# Reshaping a minibinder against an Oscillospiraceae relaxase domain

The target is a relaxase/mobilization nuclease domain-containing protein from Oscillospiraceae.

Target sequence: MAIISFTNYKRGQTTGCMGAVMRYTMQDKKTEFEGQKLITGINCQPESVYADFMTTKRLHHKTDGVLFYHMVQSFPKGEAVDPVAAHAAALKLAEYYEGYEVLVCTHTDREHIHSVRPDRAMRKAV

Starting binder: SDDYPYLTVHMILSPKDFPFNFKTDLNGLPIPMDDGRYYVVWYDKEKDEILSVFVPEKEAEKLVKKIRQ

This is the structural model for those sequences.
Amino acid sequence: MAIISFTNYKRGQTTGCMGAVMRYTMQDKKTEFEGQKLITGINCQPESVYADFMTTKRLHHKTDGVLFYHMVQSFPKGEAVDPVAAHAAALKLAEYYEGYEVLVCTHTDREHIHSVRPDRAMRKAV
Amino acid sequence: SDDYPYLTVHMILSPKDFPFNFKTDLNGLPIPMDDGRYYVVWYDKEKDEILSVFVPEKEAEKLVKKIRQ
């Protein structure tokens, strides 16, 4: 069972924050799975996503206020969900927000599979 | 059943006019997948969480009925 959350950027949200989140979510190490890159742009191109978002905001005079939403779907270890299916579900979910520009990035945490620690409470991968 | 998520999906969305209302937009939403399963999304009031699961069609129908009660 997965939990869906929204990251609150209300007081710290800037164009710099948007750029940083885009770079973080598109990390090569986190988005590769079985020779696939799990990065998709809807109404935008991942390689120019920051510029695409900024162009749209300028055209519609939306350069202030809330600049972006960051939605995270989190699947626990033991959930029988493959990354391709999870990515596809997010793309279909994005269809309900017709006309939005959406960047979808799917992360797998391979470090948890290989990292066994004696003090188990500190098991995290970056 | 794990301490850490092994799989996360990040969606970065450019808003139109309104913030997301995920409690109403995602409550009991059955999304058909190409493999014949459904991805069902709902708001759990008791946990104050948005939950989701991949299930076969019959289980999705049962789950959606429970959510809409």

All structures here are computer models, and the binding outcomes are predictions drawn from them, not measurements.

## The binder's second strand and the ends of its first

Q: Does M33F/D34N sacrifice predicted binding strength?

A: Yes, some is sacrificed. On the binder's second strand, M33 rests against the target's helical A88, A89 and K92, while the adjacent D34 forms a salt bridge with K92. Neither replacement keeps a lasting contact. Asparagine cannot supply the negative charge, and phenylalanine may fit less easily than flexible methionine. The starting design remains the running best.

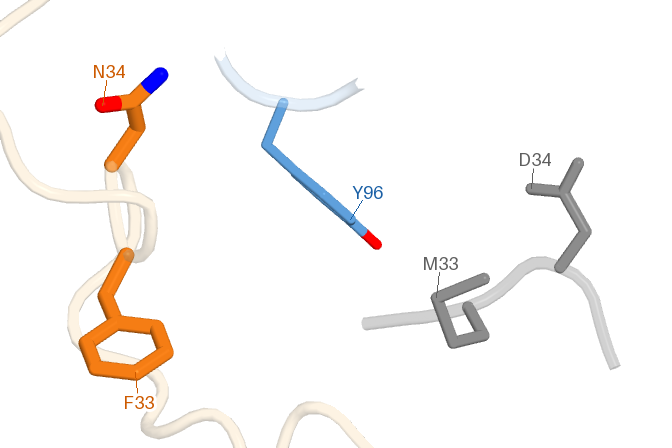
M33F/D34N near target Y96, with the old binder overlaid on the new pose, old side chains in gray, new ones in orange and target residues in blue. The close-ups each come from a single predicted structure, whose polar contacts are dashed; only those that persist from model to model count as bonds in the text.

Q: Does Y6R/K16I confer improved recognition of the target in the model?

A: No, predicted recognition worsens. Y6, on the binder's first strand, lies against target P76, whereas arginine meets H112 instead. In the loop after that strand, I16 keeps the lysine's contact with target G99 and adds T56 and H60. Losing an aromatic ring against proline may outweigh those additions. Neither substitution is kept.

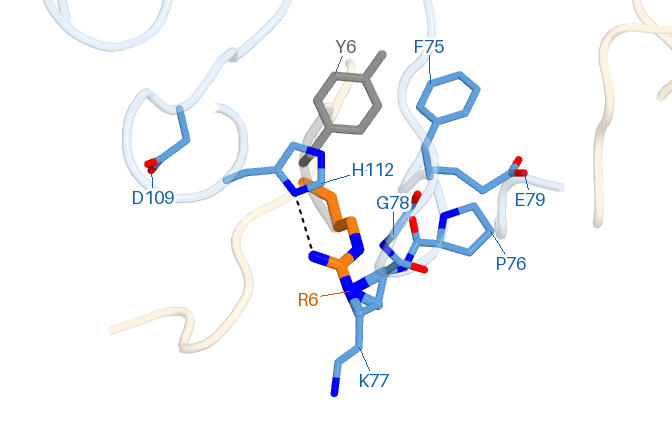
Y6R with target F75, P76, K77 and H112.

Q: Is the D2S/V9I/M33E variant predicted to bind more tightly or more loosely than the running best?

A: Far more loosely. Binder V9 pairs its backbone with target Q73 and nestles against A86 and T106, M33 covers part of the target helix, and D2 has no regular partner. The variant cannot be placed reliably on the target, so contacts cannot show which substitution is responsible. All are discarded.

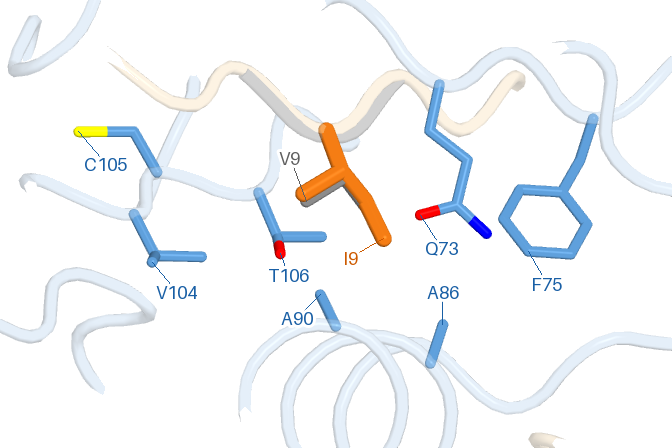
V9I with target Q73, A86, A90 and T106.

Q: Does D2N/L7E sacrifice binding strength in the model?

A: No, predicted strength improves. Binder L7 shares a backbone hydrogen bond with target F75 and sits among F75, V81, P83 and A86. Glutamate gives these up and only grazes Q73, S74 and H107, while position 2 stays out of contact. The contacts do not explain the gain. D2N/L7E becomes the running best.

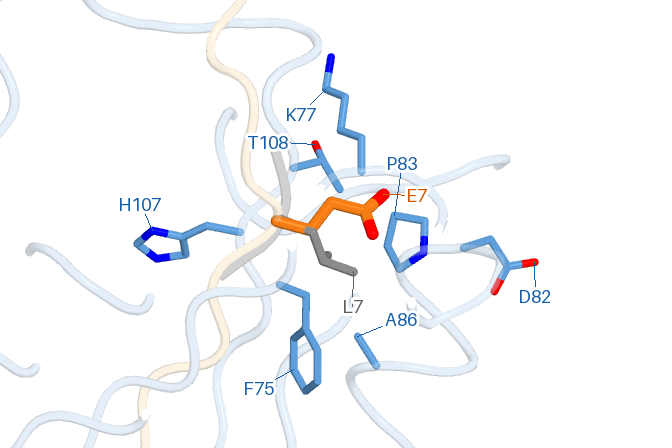
L7E with target F75, P83, A86 and H107.

## The first strand and the binder's neighboring sheet

Q: Does M11I/Y39E confer better predicted recognition?

A: No, it is far worse. Binder M11 reaches into a hydrophobic pocket formed by target M71, A90, A94, V102 and V104. Shorter, branched isoleucine keeps the backbone bond to M71 but misses A94 and V102. On the binder's third strand, Y39E removes a hydrogen bond to target Q73 and contact with A89. The binder also moves, and either substitution could be to blame. Both are dropped.

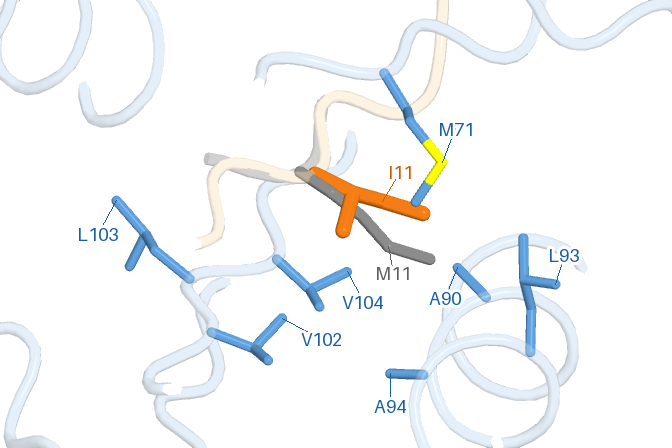
M11I with target M71, A90, A94, V102 and V104.

Q: Is the P32L/R37N variant expected to bind more tightly or more loosely?

A: More loosely. Binder P32 and R37 only skim target K92 and A85, and their replacements lose even that. The binder settles differently, with P15 leaving target V66, L67 and Y69. Such light contacts explain little, though the original residues may help shape the binder's own sheet. The running best stands.

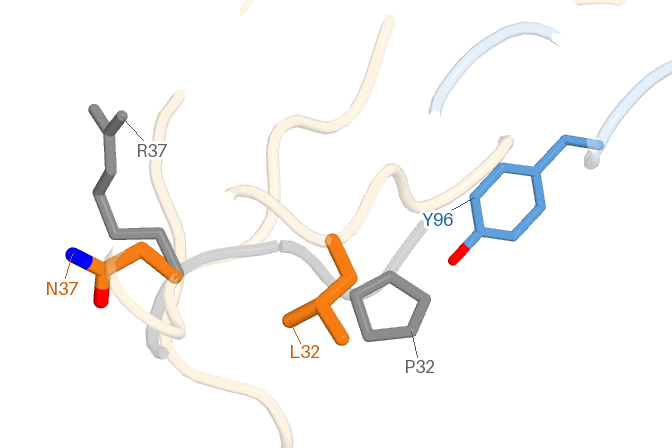
P32L/R37N near target Y96, with the old binder overlaid on the new pose.

## The middle of the first strand

Q: Does V9Y/I12Y sacrifice computed binding strength?

A: Yes, it does. Binder I12 normally fills a largely hydrophobic patch that includes target V21, F68 and L103. In the variant, Y9 takes over H10's site by target T25, H70 and H107, and Y12 takes L13's backbone pairing with target Y69. The strand appears to slip by one residue, perhaps because the rings are too bulky for the original sites. The pair is rejected.

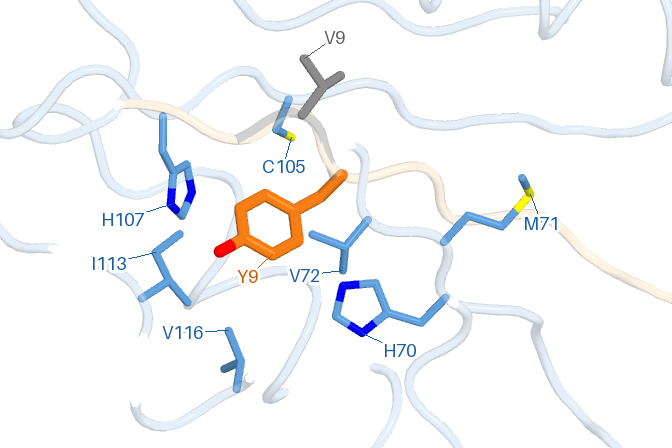
V9Y with target H70, V72, C105 and H107.

Q: Does Y4L/V9H confer improved recognition in the model?

A: No, predicted recognition declines. Binder position 4 has no persistent contact with either residue. H9 leaves valine's site and hydrogen-bonds to target H70 and H107, normally the partners of binder H10. As with tyrosine, a ring at position 9 seems to push the strand out of register. The running best is unchanged.

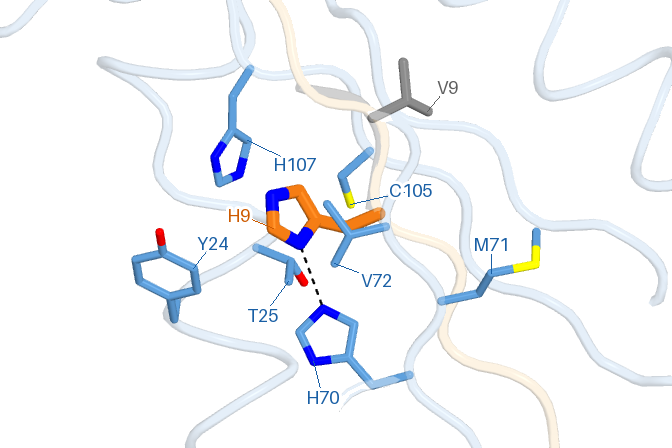
V9H with target T25, H70, V72 and H107.

Q: Is the V9D/K16L/P30A variant predicted to bind more tightly or more loosely?

A: More tightly. Binder D9 retains the backbone pairing with target Q73, adds hydrogen bonds to Q73 and T106, and touches A86 and A90. A compact acceptor plausibly satisfies polar groups that valine can only cover. L16 trades target K62, G99 and Y100 for H60, position 30 remains out of contact, and binder D34 loses its salt bridge. Credit cannot be assigned to one substitution, and all three enter the running best.

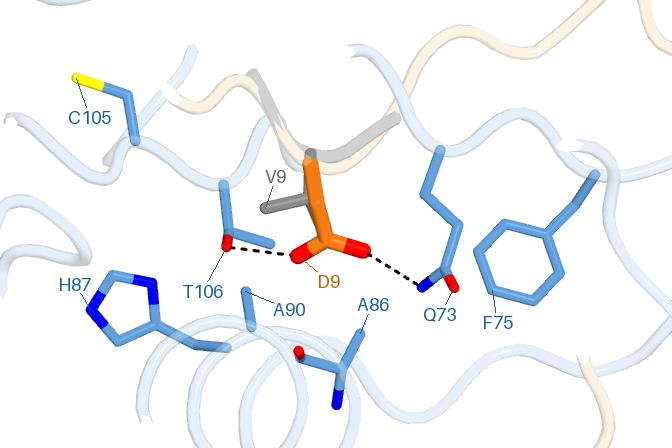
V9D with target Q73, A86, A90 and T106.

Q: Does Y6H/I12T sacrifice predicted binding strength?

A: Yes, a great deal. Binder Y6 by now spans target F75, P76, K77, E111 and H112, with a hydrogen bond to E111. Histidine retains only H112 and the backbone bond to F75. T12 keeps target F68 but loses V21, H70 and L103, its backbone bonding to A121 instead. Both replacements probably cover too little surface, and neither is kept.

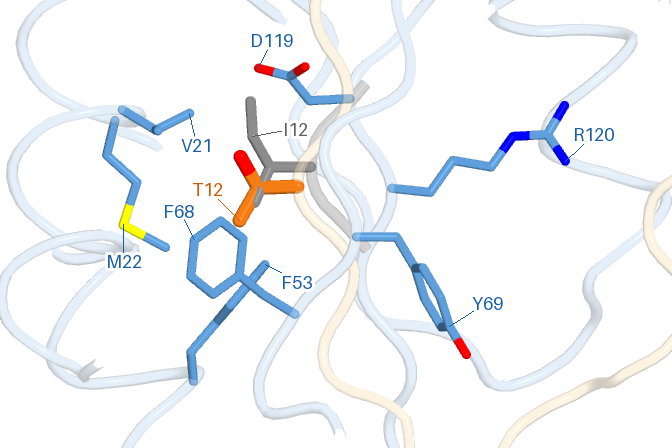
I12T with target V21, F53 and F68.

Q: Does I12Y/L16H confer better modelled recognition?

A: No, it worsens sharply. Binder Y12 again abandons the isoleucine's patch, pairing with target Y69 and lying against M71, A94 and V102, in the pocket M11 normally fills. H16 merely brushes target H60 and K62. Both trials with tyrosine at 12 displace it, suggesting that the site cannot accommodate the ring. The running best holds.

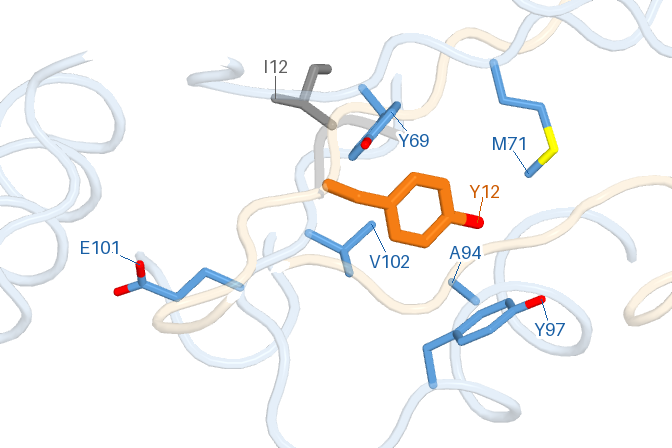
I12Y with target Y69, M71, A94 and V102, the old binder overlaid on the new pose.

## The first strand and the loop that follows it

Q: Is the S14G/P15N variant expected to bind more tightly or more loosely?

A: More tightly. Binder G14 preserves the backbone bond to target E101 but loses serine's contact with F53 and hydrogen bond to K57. N15 gives up proline's contacts along target V66 to Y69 and just grazes Y100. Meanwhile, binder D17 gains a salt bridge with target K62. A more flexible turn may allow that pairing, though the losses make this explanation tentative. Both substitutions join the running best.

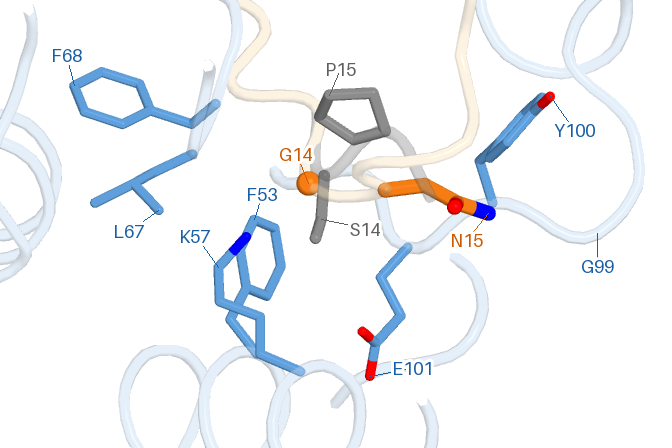
S14G/P15N with target F53, K57, F68, Y100 and E101.

Q: Does H10Q/L16D sacrifice binding strength in the model?

A: Yes, predicted strength falls. Binder H10 fits against target T25 and V72 and hydrogen-bonds to H70 and H107. Glutamine moves to M11's usual place by target M71, A90 and V104, suggesting that histidine helps set the register. D16 gains a hydrogen bond to the backbone of target V66, but the pair is not retained.

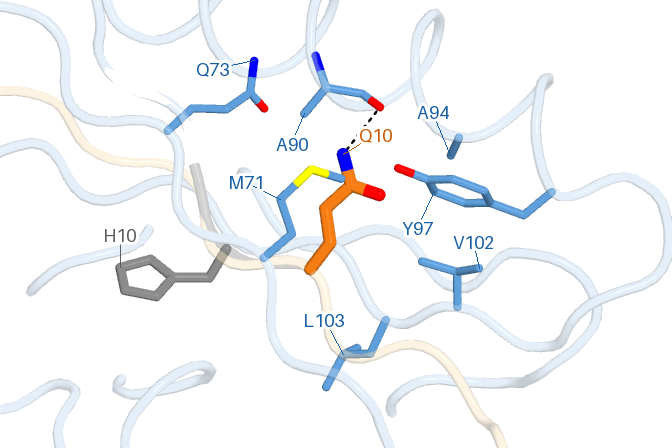
H10Q with target M71, A90 and V102.

Q: Does D9T/L16P confer improved predicted recognition?

A: No, it is much poorer. Binder T9 keeps the backbone pairing with target Q73 and a hydrogen bond to T106, but loses aspartate's additional bond to Q73 and its contacts with A86 and A90. P16 bonds through the backbone to target K62 and meets Y100. A thinner polar network or a stiffer loop could account for the drop. Both substitutions are set aside.

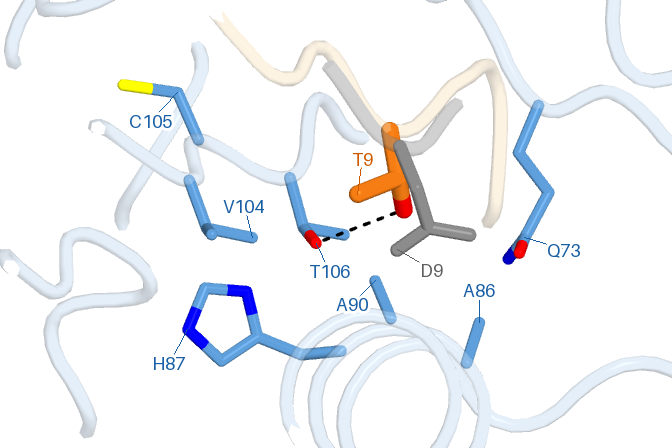
D9T with target Q73, A86, A90 and T106.

## The binder's first and fourth strands

Q: Is the I12N/N15M/S52L variant predicted to bind more tightly or more loosely?

A: Much more loosely. Binder N12 keeps its backbone bond to target L103 and hydrogen-bonds to T25, but loses isoleucine's snug fit, probably a poor trade on a hydrophobic patch. M15 makes only glancing contacts. On the fourth strand, L52 exchanges serine's hydrogen bond to target Q73 for contacts with A2, I3 and I4. None is carried forward.

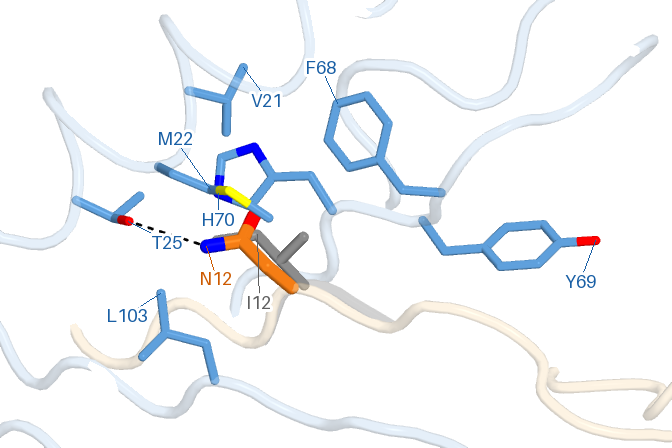
I12N with target V21, T25, F68 and L103.

Q: Does M11E/L16P sacrifice computed binding strength?

A: Yes, heavily. Binder E11 leaves the methionine's pocket for I12's usual site, meeting target V21 and T25 and bonding to H70 and L103. The binder repositions, plausibly to avoid burying a charge in that pocket. P16 rests against target K62, and since it appears in both this trial and the D9T variant, it may share the blame. The running best stays.

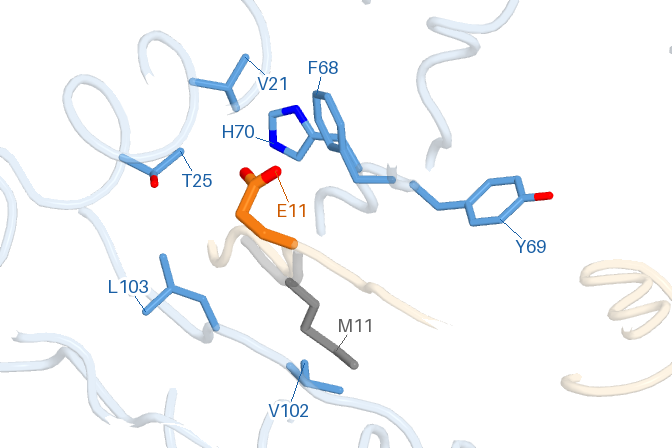
M11E with target V21, T25, H70 and L103.

Q: Does E49R/I50T confer improved recognition in the model?

A: No, predicted recognition is about the same. On the binder's fourth strand, R49 touches target I3 more lightly than glutamate does, and L51 loses contact with it. T50 preserves both the backbone bond and the contact with target I4. Backbone pairing may matter more here than side-chain identity. The pair is not adopted.

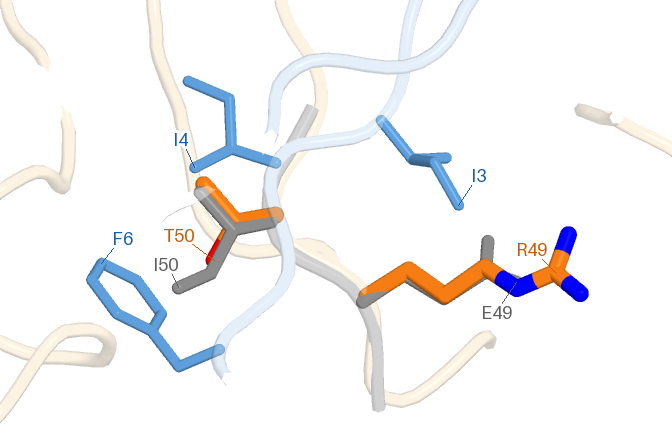
E49R/I50T with target I3, I4 and F6.

## The resulting interface

The best design overall carries D2N/L7E/V9D/S14G/P15N/K16L/P30A. It is predicted to bind far better than the starting design, with a confidently modelled interface.

Final binder: SNDYPYETDHMILGNLDFPFNFKTDLNGLAIPMDDGRYYVVWYDKEKDEILSVFVPEKEAEKLVKKIRQ

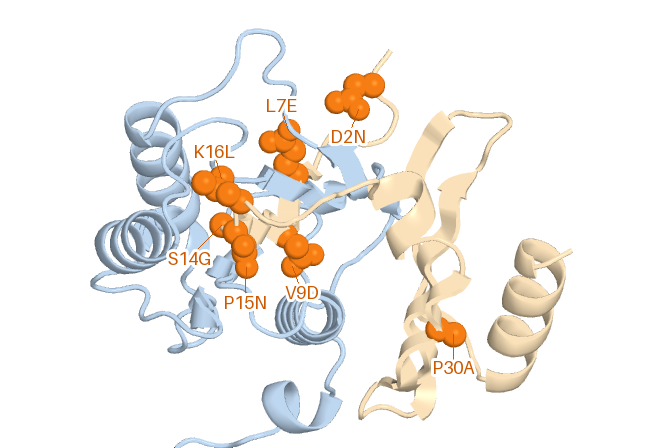
The whole final complex, with the target in pale blue, the binder in pale orange and side chains that differ from the start as orange spheres.

The predictions favor a first strand held in register between the target's Y69–F75 and E101–H107 segments. Since substitutions come in groups, individual preferences are inferences. Along that binder strand, the models favor tyrosine at 6 against target P76 and E111, aspartate at 9 for Q73 and T106, and histidine at 10 for H70 and H107. Position 11 suits a long, flexible hydrophobe such as methionine, and position 12 a branched one such as isoleucine.

Around this core, the predictions favor glutamate at binder position 7 and a G14–N15 turn, with D17 reaching target K62. They also support keeping M33 against the target helix, and Y39 and S52 as partners for target Q73, while positions 49 and 50 look more tolerant. They argue against rings at 9, branching or charge at 11, polar or aromatic residues at 12, and possibly proline at 16.